# A nanobody against a DUF222 domain-containing protein

The target is a DUF222 domain-containing protein from Micrococcaceae.

Target sequence: MRTTRQHLIVAQTVNAISKGQPGVPYVTALSDGWLLSAPTGSKRICHTVEEVWAAVISVFTDPSLLSRLLKHQQAYADDPDNEGLPARTAQVGSGLTARAAV

Starting nanobody: QLQLVETGGGLVKPGGSLRLSCVVSGFTFGRYIFAWVRQAPGKELEWVSSIGGNGAYTYYEDSVKGRFTISTDNAKNTLYLQMSSLKPEDTAVYYCARLEIDETIDIYWGQGTQVTVSS

Here is the predicted structure of the unmutated complex.
């Protein structure tokens, strides 16, 4: 069971890690998931952290972009200031990013 | 020059258990991820599980969650996959992979070990 505060923390984490990459959707917390807003204006609702990361990862289309994303996810998860849900969110992302690189 | 060697595969009955091992020789600097990837006959590669270099960042595909456990022994450069409650659909060649993370992601593969789950 996730709360609205937990959805906010996930959104903040994903946005912080993925910012600066052209095309990355902005993640907004909803009561039952997340709204992803692409710079093109398209919108998508996700209900799992895995869905959020899948959408974000799809923007990182080559190995060097995937490597940079993966480095950011791991660095974020290793930062003691991010212990708990922020680190776990980054950890889920790093697993999915590694999978996409294969 | 990195080399990965998988062991521990074999024939097991449904509901049984196996532990796969992957020993890595050679080293590079930087961040890395270990992974288990499998390929059933006539199927594409399927990502099974991954773990970060410090053992903290585990990920599992939905079909194996609760049944498989990935772990590392960094002192021995060894990756493990403990498989429990095995099903016929787990039958595959299991590959160890090491993703070295630098300017790009470089992937090193083992030779694979066969796991067969059959009555």
């Amino acid at each position: 069971m996730r709360t609205t505060r937990q959805h906010l923390i996930v959104a903040q984490t994903v946005n912080a890690i993925s910012k600066g990459q052209p095309g990355v959707p902005y993640v907004t917390a909803l009561s039952d998931g997340w709204l992803l807003s692409a710079p093109t204006g398209s919108k998508r609702i996700c209900h799992t952290v895995e869905e959020v990361w899948a959408a974000v990862i799809s923007v990182f289309t080559d190995p060097s972009l995937l490597s940079r994303l993966l480095k950011h996810q791991q660095a974020y998860a290793d930062d003691p200031d991010n212990e708990g849900l922020p680190a776990r969110t980054a950890q889920v992302g790093s697993g999915l990013t590694a999978r996409a690189a294969v | 020059q990195l080399q990965l060697v998988e062991t521990g595969g074999g024939l097991v009955k449904p509901g049984g258990s196996l532990r796969l091992s992957c020993v890595v020789s050679g080293f590079t600097f930087g961040r890395y991820i270990f992974a288990w990837v499998r390929q059933a006959p006539g199927k594409e590669l399927e990502w099974v599980s991954s773990i970060g270099g410090n053992g903290a960042y585990t990920y599992y595909e939905d079909s194996v969650k609760g049944r498989f456990t990935i772990s590392t022994d960094n002192a021995k450069n060894t990756l493990y996959l403990q498989m429990s409650s095995l099903k016929p659909e787990d039958t595959a060649v299991y590959y160890c992979a090491r993703l070295e993370i630098d300017e790009t992601i470089d992937i090193y593969w083992g030779q694979g070990t066969q796991v067969t789950v059959s009555s």

Every structure and outcome here is a model's prediction, not a laboratory measurement.

## CDR1 and CDR2

The first mutant is p.Ser50Asn (numbering is sequential along each chain). In the binder's CDR2, Ser50 only grazes target Gly95. The ranking is essentially unchanged, and the starting design stays. The longer Asn50 makes the same faint contact.

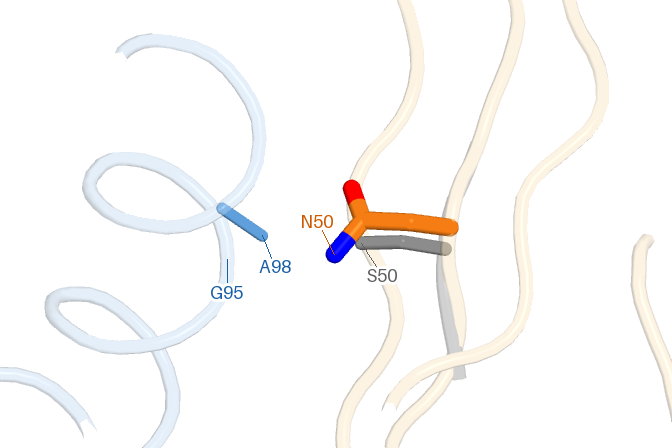
Binder p.Ser50Asn beside target Gly95 and Ala98, with the old side chain gray, the new one orange and target residues blue. Dashes in these pictures mark polar contacts in a single prediction; some don't hold up in repeat predictions, and the text doesn't count them.

In p.Ile33Val/p.Tyr57Leu, two side chains shrink: CDR1's Ile33, which rests on target Leu70, and CDR2's Tyr57, which lies against target Gln91. The mutant ranks worse and is dropped. The model cannot place it confidently, so lost packing is only a possible cause.

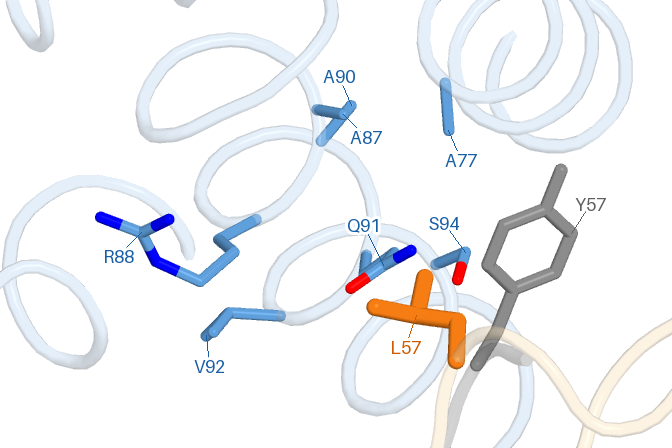
Binder p.Tyr57Leu, overlaid on the earlier pose, near target Ala77, Gln91 and Val92.

## CDR3 and the target helix from Pro63

The mutant p.Asp102Gly/p.Thr104Ile alters CDR3, where Asp102 forms backbone hydrogen bonds to target Ser67 and Lys71, and Thr104 touches target Ser64. It comes out ahead in the prediction, and both mutations carry forward. Gly102 keeps those bonds, which need no side chain. Ile104 meets target Pro63, and binder Ile33 gains target Gln74. A nonpolar side chain may suit the proline ring, but neither mutation is tested alone.

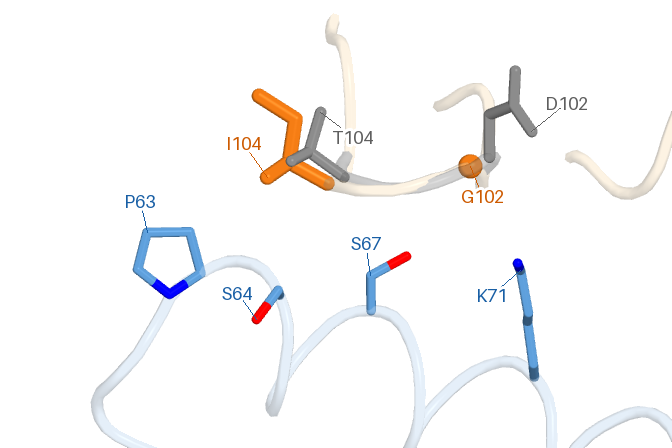
Binder p.Asp102Gly/p.Thr104Ile with target Pro63, Ser64, Ser67 and Lys71.

Next door, p.Ile105Leu reshapes a residue lying against target Leu66, Ser67, Leu70 and Ala101. The predicted effect is strongly positive, making this the best design so far. Leu105 trades target Ala101 for Pro63, with which it also forms a backbone-to-backbone hydrogen bond. Binder Val37, Ile101 and Ile107 gain target Val102, Ser67 and Ala101 respectively, while binder Ile33 loses Gln74. Leucine branches farther from the backbone than isoleucine, which probably lets the loop settle more snugly against the helix.

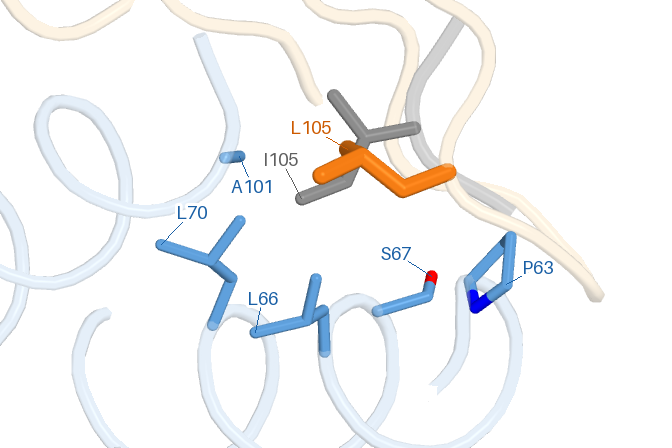
Binder p.Ile105Leu among target Pro63, Leu66, Ser67, Leu70 and Ala101.

## Across the three loops

With p.Tyr32Gln/p.Tyr57Arg, two aromatic rings go. CDR1's Tyr32 brushes target Gln74, while Tyr57 now contacts target Ala77 and Gln91 and hydrogen-bonds to Asp78. This mutant falls far behind in the prediction. Arg57 forms a salt bridge with target Asp78 and keeps Gln91, but Gln32 has no stable contact and binder Leu105 loses target Leu66. The new charge pair apparently cannot replace what one or both rings provide.

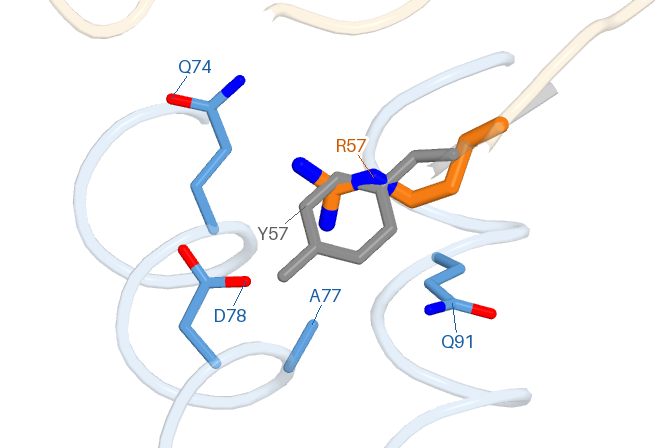
Binder p.Tyr57Arg with target Gln74, Ala77, Asp78 and Gln91.

The pair p.Ile33Val/p.Ile104Thr trims Ile33, which touches target Leu70 and Ala98, and reverts Ile104, which touches target Pro63 and Ser64. It ranks about level and is not adopted. Val33 makes only light contacts, while binder Thr104, Tyr32 and Glu103 gain backbone hydrogen bonds to target Ser67, Gln74 and Ser64 respectively. Binder Gly102 loses its bond to target Lys71, and Leu105 loses target Leu66. Gains and losses may cancel.

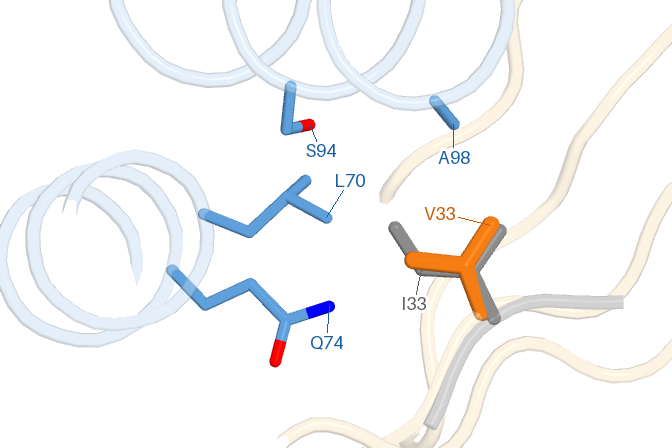
Binder p.Ile33Val with target Leu70, Gln74, Ser94 and Ala98.

In CDR3, p.Glu103Ser/p.Leu105Tyr replaces Glu103, which skims target Ser64, Ser67 and Lys71, and Leu105, seated against target Pro63, Leu66, Ser67 and Leu70. It underperforms badly in silico, and no reliable pose emerges. Tyrosine is plausibly too bulky for a site that distinguishes leucine from isoleucine, though Ser103 may contribute.

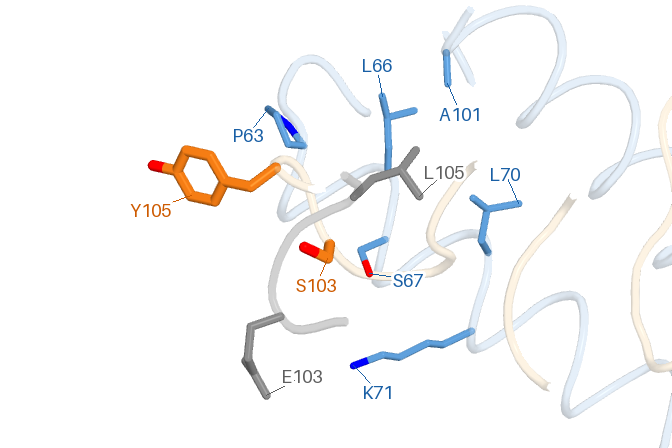
Binder p.Glu103Ser/p.Leu105Tyr, overlaid on the earlier pose, near target Pro63, Leu66, Ser67, Leu70 and Lys71.

The mutant p.Tyr57Leu/p.Ile104Ser revisits Tyr57, against target Ala77, Asp78 and Gln91, and Ile104, against target Pro63 and Ser64. The predicted effect is negative. Leu57 keeps the packing but cannot hydrogen-bond to target Asp78, and Ser104 swaps its packing for a backbone bond to target Ser67. Binder Trp47 gains target Ala98, while Val37 and Leu105 lose target Val102 and Leu66. Every mutant lacking Tyr57 has fallen behind, suggesting that it matters, although each carries a second mutation.

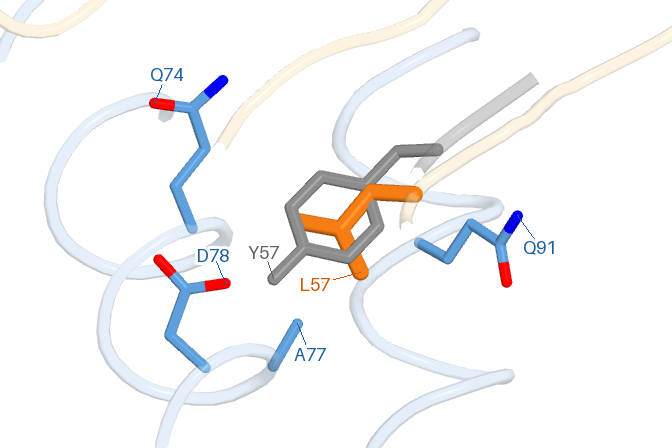
Binder p.Tyr57Leu with target Gln74, Ala77, Asp78 and Gln91.

Next, p.Tyr32Lys/p.Ile107Ser changes Tyr32, in glancing contact with target Gln74, and CDR3's Ile107, which covers target Ala101 and Val102. It ranks far worse, so the design that introduced Leu105 remains the best so far. The model finds no dependable placement. Small, polar serine probably covers that nonpolar patch poorly, but the loss of Tyr32 could also be responsible.

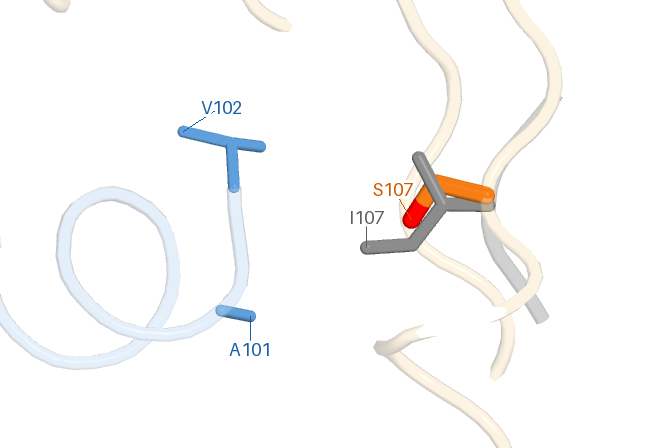
Binder p.Ile107Ser, overlaid on the earlier pose, beside target Ala101 and Val102.

## Around target Gly95

In p.Ser50Asn/p.Asp106Arg, the outgoing Ser50 lightly touches target Gly95 and Ala98, while CDR3's Asp106 has no lasting target contact. The mutant outperforms the best design so far in silico and replaces it. Asn50 hydrogen-bonds to the backbone of target Gly95, binder Tyr57 gains target Val92, and Ile33 loses target Leu70. Arg106 finds no steady partner. The new bond may help, yet Asn50 alone was neutral in the starting design, so the reshaped CDR3 or the charge reversal at 106 may matter too.

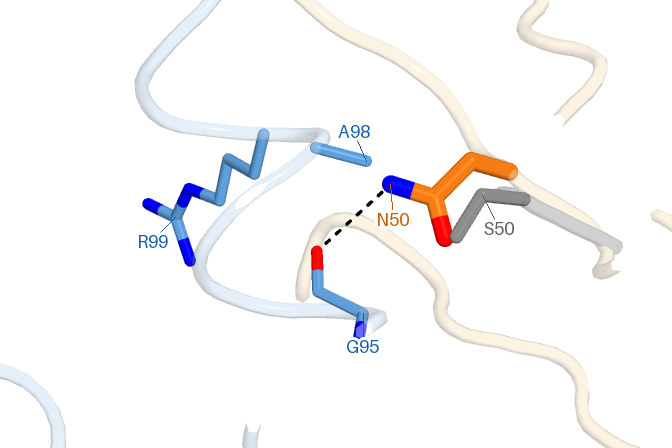
Binder p.Ser50Asn with target Gly95, Ala98 and Arg99.

The single mutation p.Asn50Asp replaces the amide bonded to target Gly95 with a carboxylate of similar size. Its predicted effect is strongly negative, and Asn50 stays. No trustworthy pose results. Aspartate cannot donate a hydrogen bond to a backbone carbonyl and, unlike serine or asparagine, would probably bury a charge here.

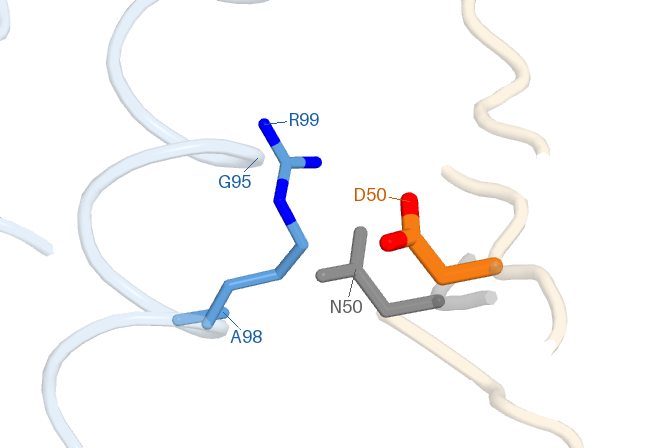
Binder p.Asn50Asp with target Gly95, Ala98 and Arg99.

## Around target Gln74

In CDR2, p.Gly52Asn adds a side chain where glycine makes no consistent target contact. The prediction hardly moves, and Gly52 is retained. Asn52 just reaches target Gln74, seemingly too lightly to matter.

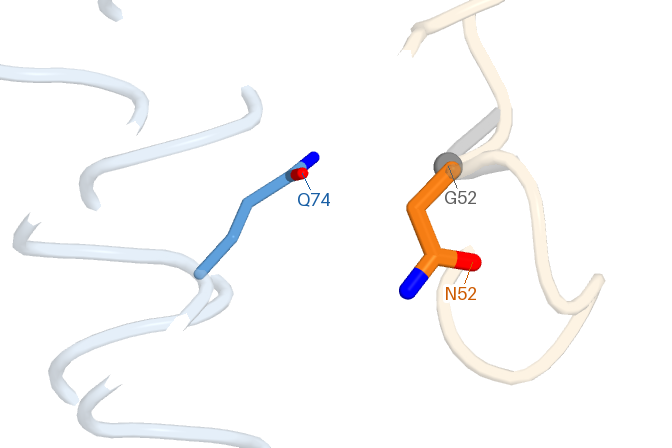
Binder p.Gly52Asn beside target Gln74.

The CDR1 mutant p.Gly30Ser/p.Arg31Asn changes Gly30, which has no stable target contact, and Arg31, which leans on target Gln74 and Ala75 and forms a salt bridge with Asp78. It comes out far behind in the prediction. Neither new residue engages the target. Binder Tyr59 leaves target Leu96 to rest on Gln91 and hydrogen-bond to the Gln91 and Val92 backbones, while binder Tyr57 loses Val92. These distant changes suggest that the binder shifts.

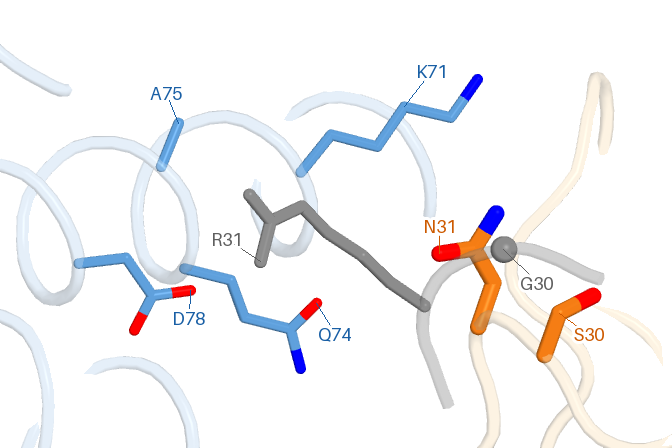
Binder p.Gly30Ser/p.Arg31Asn with target Lys71, Gln74, Ala75 and Asp78.

With p.Arg31Asn/p.Phe34Met, the same salt-bridging arginine changes alongside CDR1's Phe34, which has no regular target partner. The result is roughly a tie, and neither mutation is kept. Asn31 merely brushes target Gln74, and Met34 makes no steady contact. The salt bridge thus looks dispensable. Unless Met34 compensates, the previous drop probably involves losing Gly30, whose flexibility the loop may need.

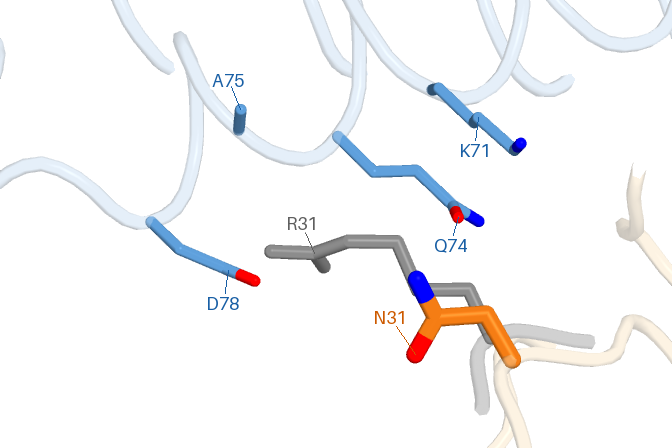
Binder p.Arg31Asn with target Lys71, Gln74, Ala75 and Asp78.

## CDR2 and the target helix from Gln91

The mutation p.Tyr59Trp enlarges a ring lying on target Gly95 and Leu96. The mutant ranks far worse and is set aside. Its pose is uncertain, but glycine lets a ring come close to a helix, and that close fit may leave no room for tryptophan.

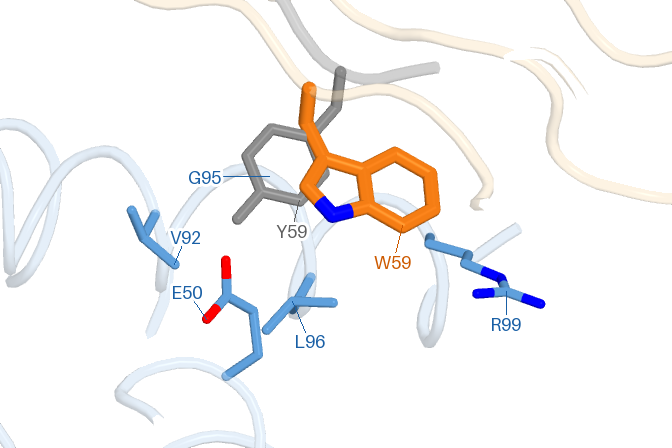
Binder p.Tyr59Trp with target Glu50, Val92, Gly95, Leu96 and Arg99.

The pair p.Gly52Asn/p.Ala56Arg changes two CDR2 residues without persistent target contacts. The predicted effect is about neutral, so neither carries forward. Asn52 again grazes target Gln74, Arg56 finds no stable partner, and binder Tyr57 loses target Val92. Both mutated positions appear peripheral.

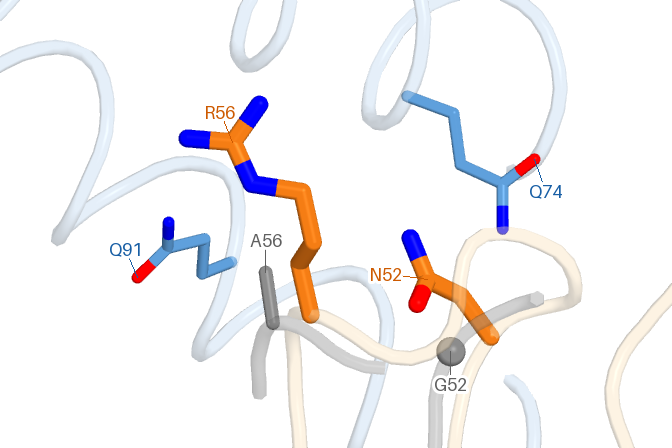
Binder p.Gly52Asn/p.Ala56Arg with target Gln74 and Gln91.

## The whole interface

The best design overall carries p.Ser50Asn/p.Asp102Gly/p.Thr104Ile/p.Ile105Leu/p.Asp106Arg. It ranks far better than the start, and its interface is confidently predicted.

Final sequence: QLQLVETGGGLVKPGGSLRLSCVVSGFTFGRYIFAWVRQAPGKELEWVSNIGGNGAYTYYEDSVKGRFTISTDNAKNTLYLQMSSLKPEDTAVYYCARLEIGEILRIYWGQGTQVTVSS

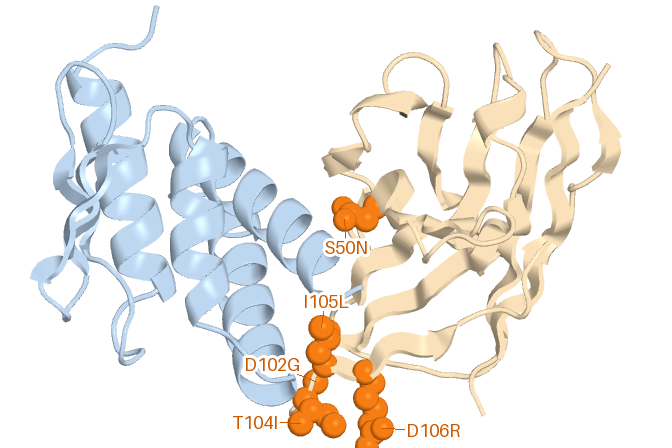
The final complex, with the target pale blue, the binder pale orange and side chains that differ from the start as orange spheres.

The predictions favor a closely fitted, largely nonpolar CDR3. Leu105, against target Pro63, Leu66, Ser67 and Leu70, is the clearest single gain. Binder Ile101 and backbone hydrogen bonds from position 102 hold the same helix, while Val37, Trp47, Leu99 and Ile107 gather around target Val102.

In CDR2, they favor tyrosines at 57 and 59 and a neutral hydrogen-bond donor at 50, facing target Gly95. Binder positions 31, 52 and 56 appear more forgiving. The predictions argue directly against aspartate at 50 and tryptophan at 59. Paired mutations also caution against a bulky ring at 105, a small polar residue at 107, and replacing binder Gly30 or Tyr32, even though those two make little contact with the target.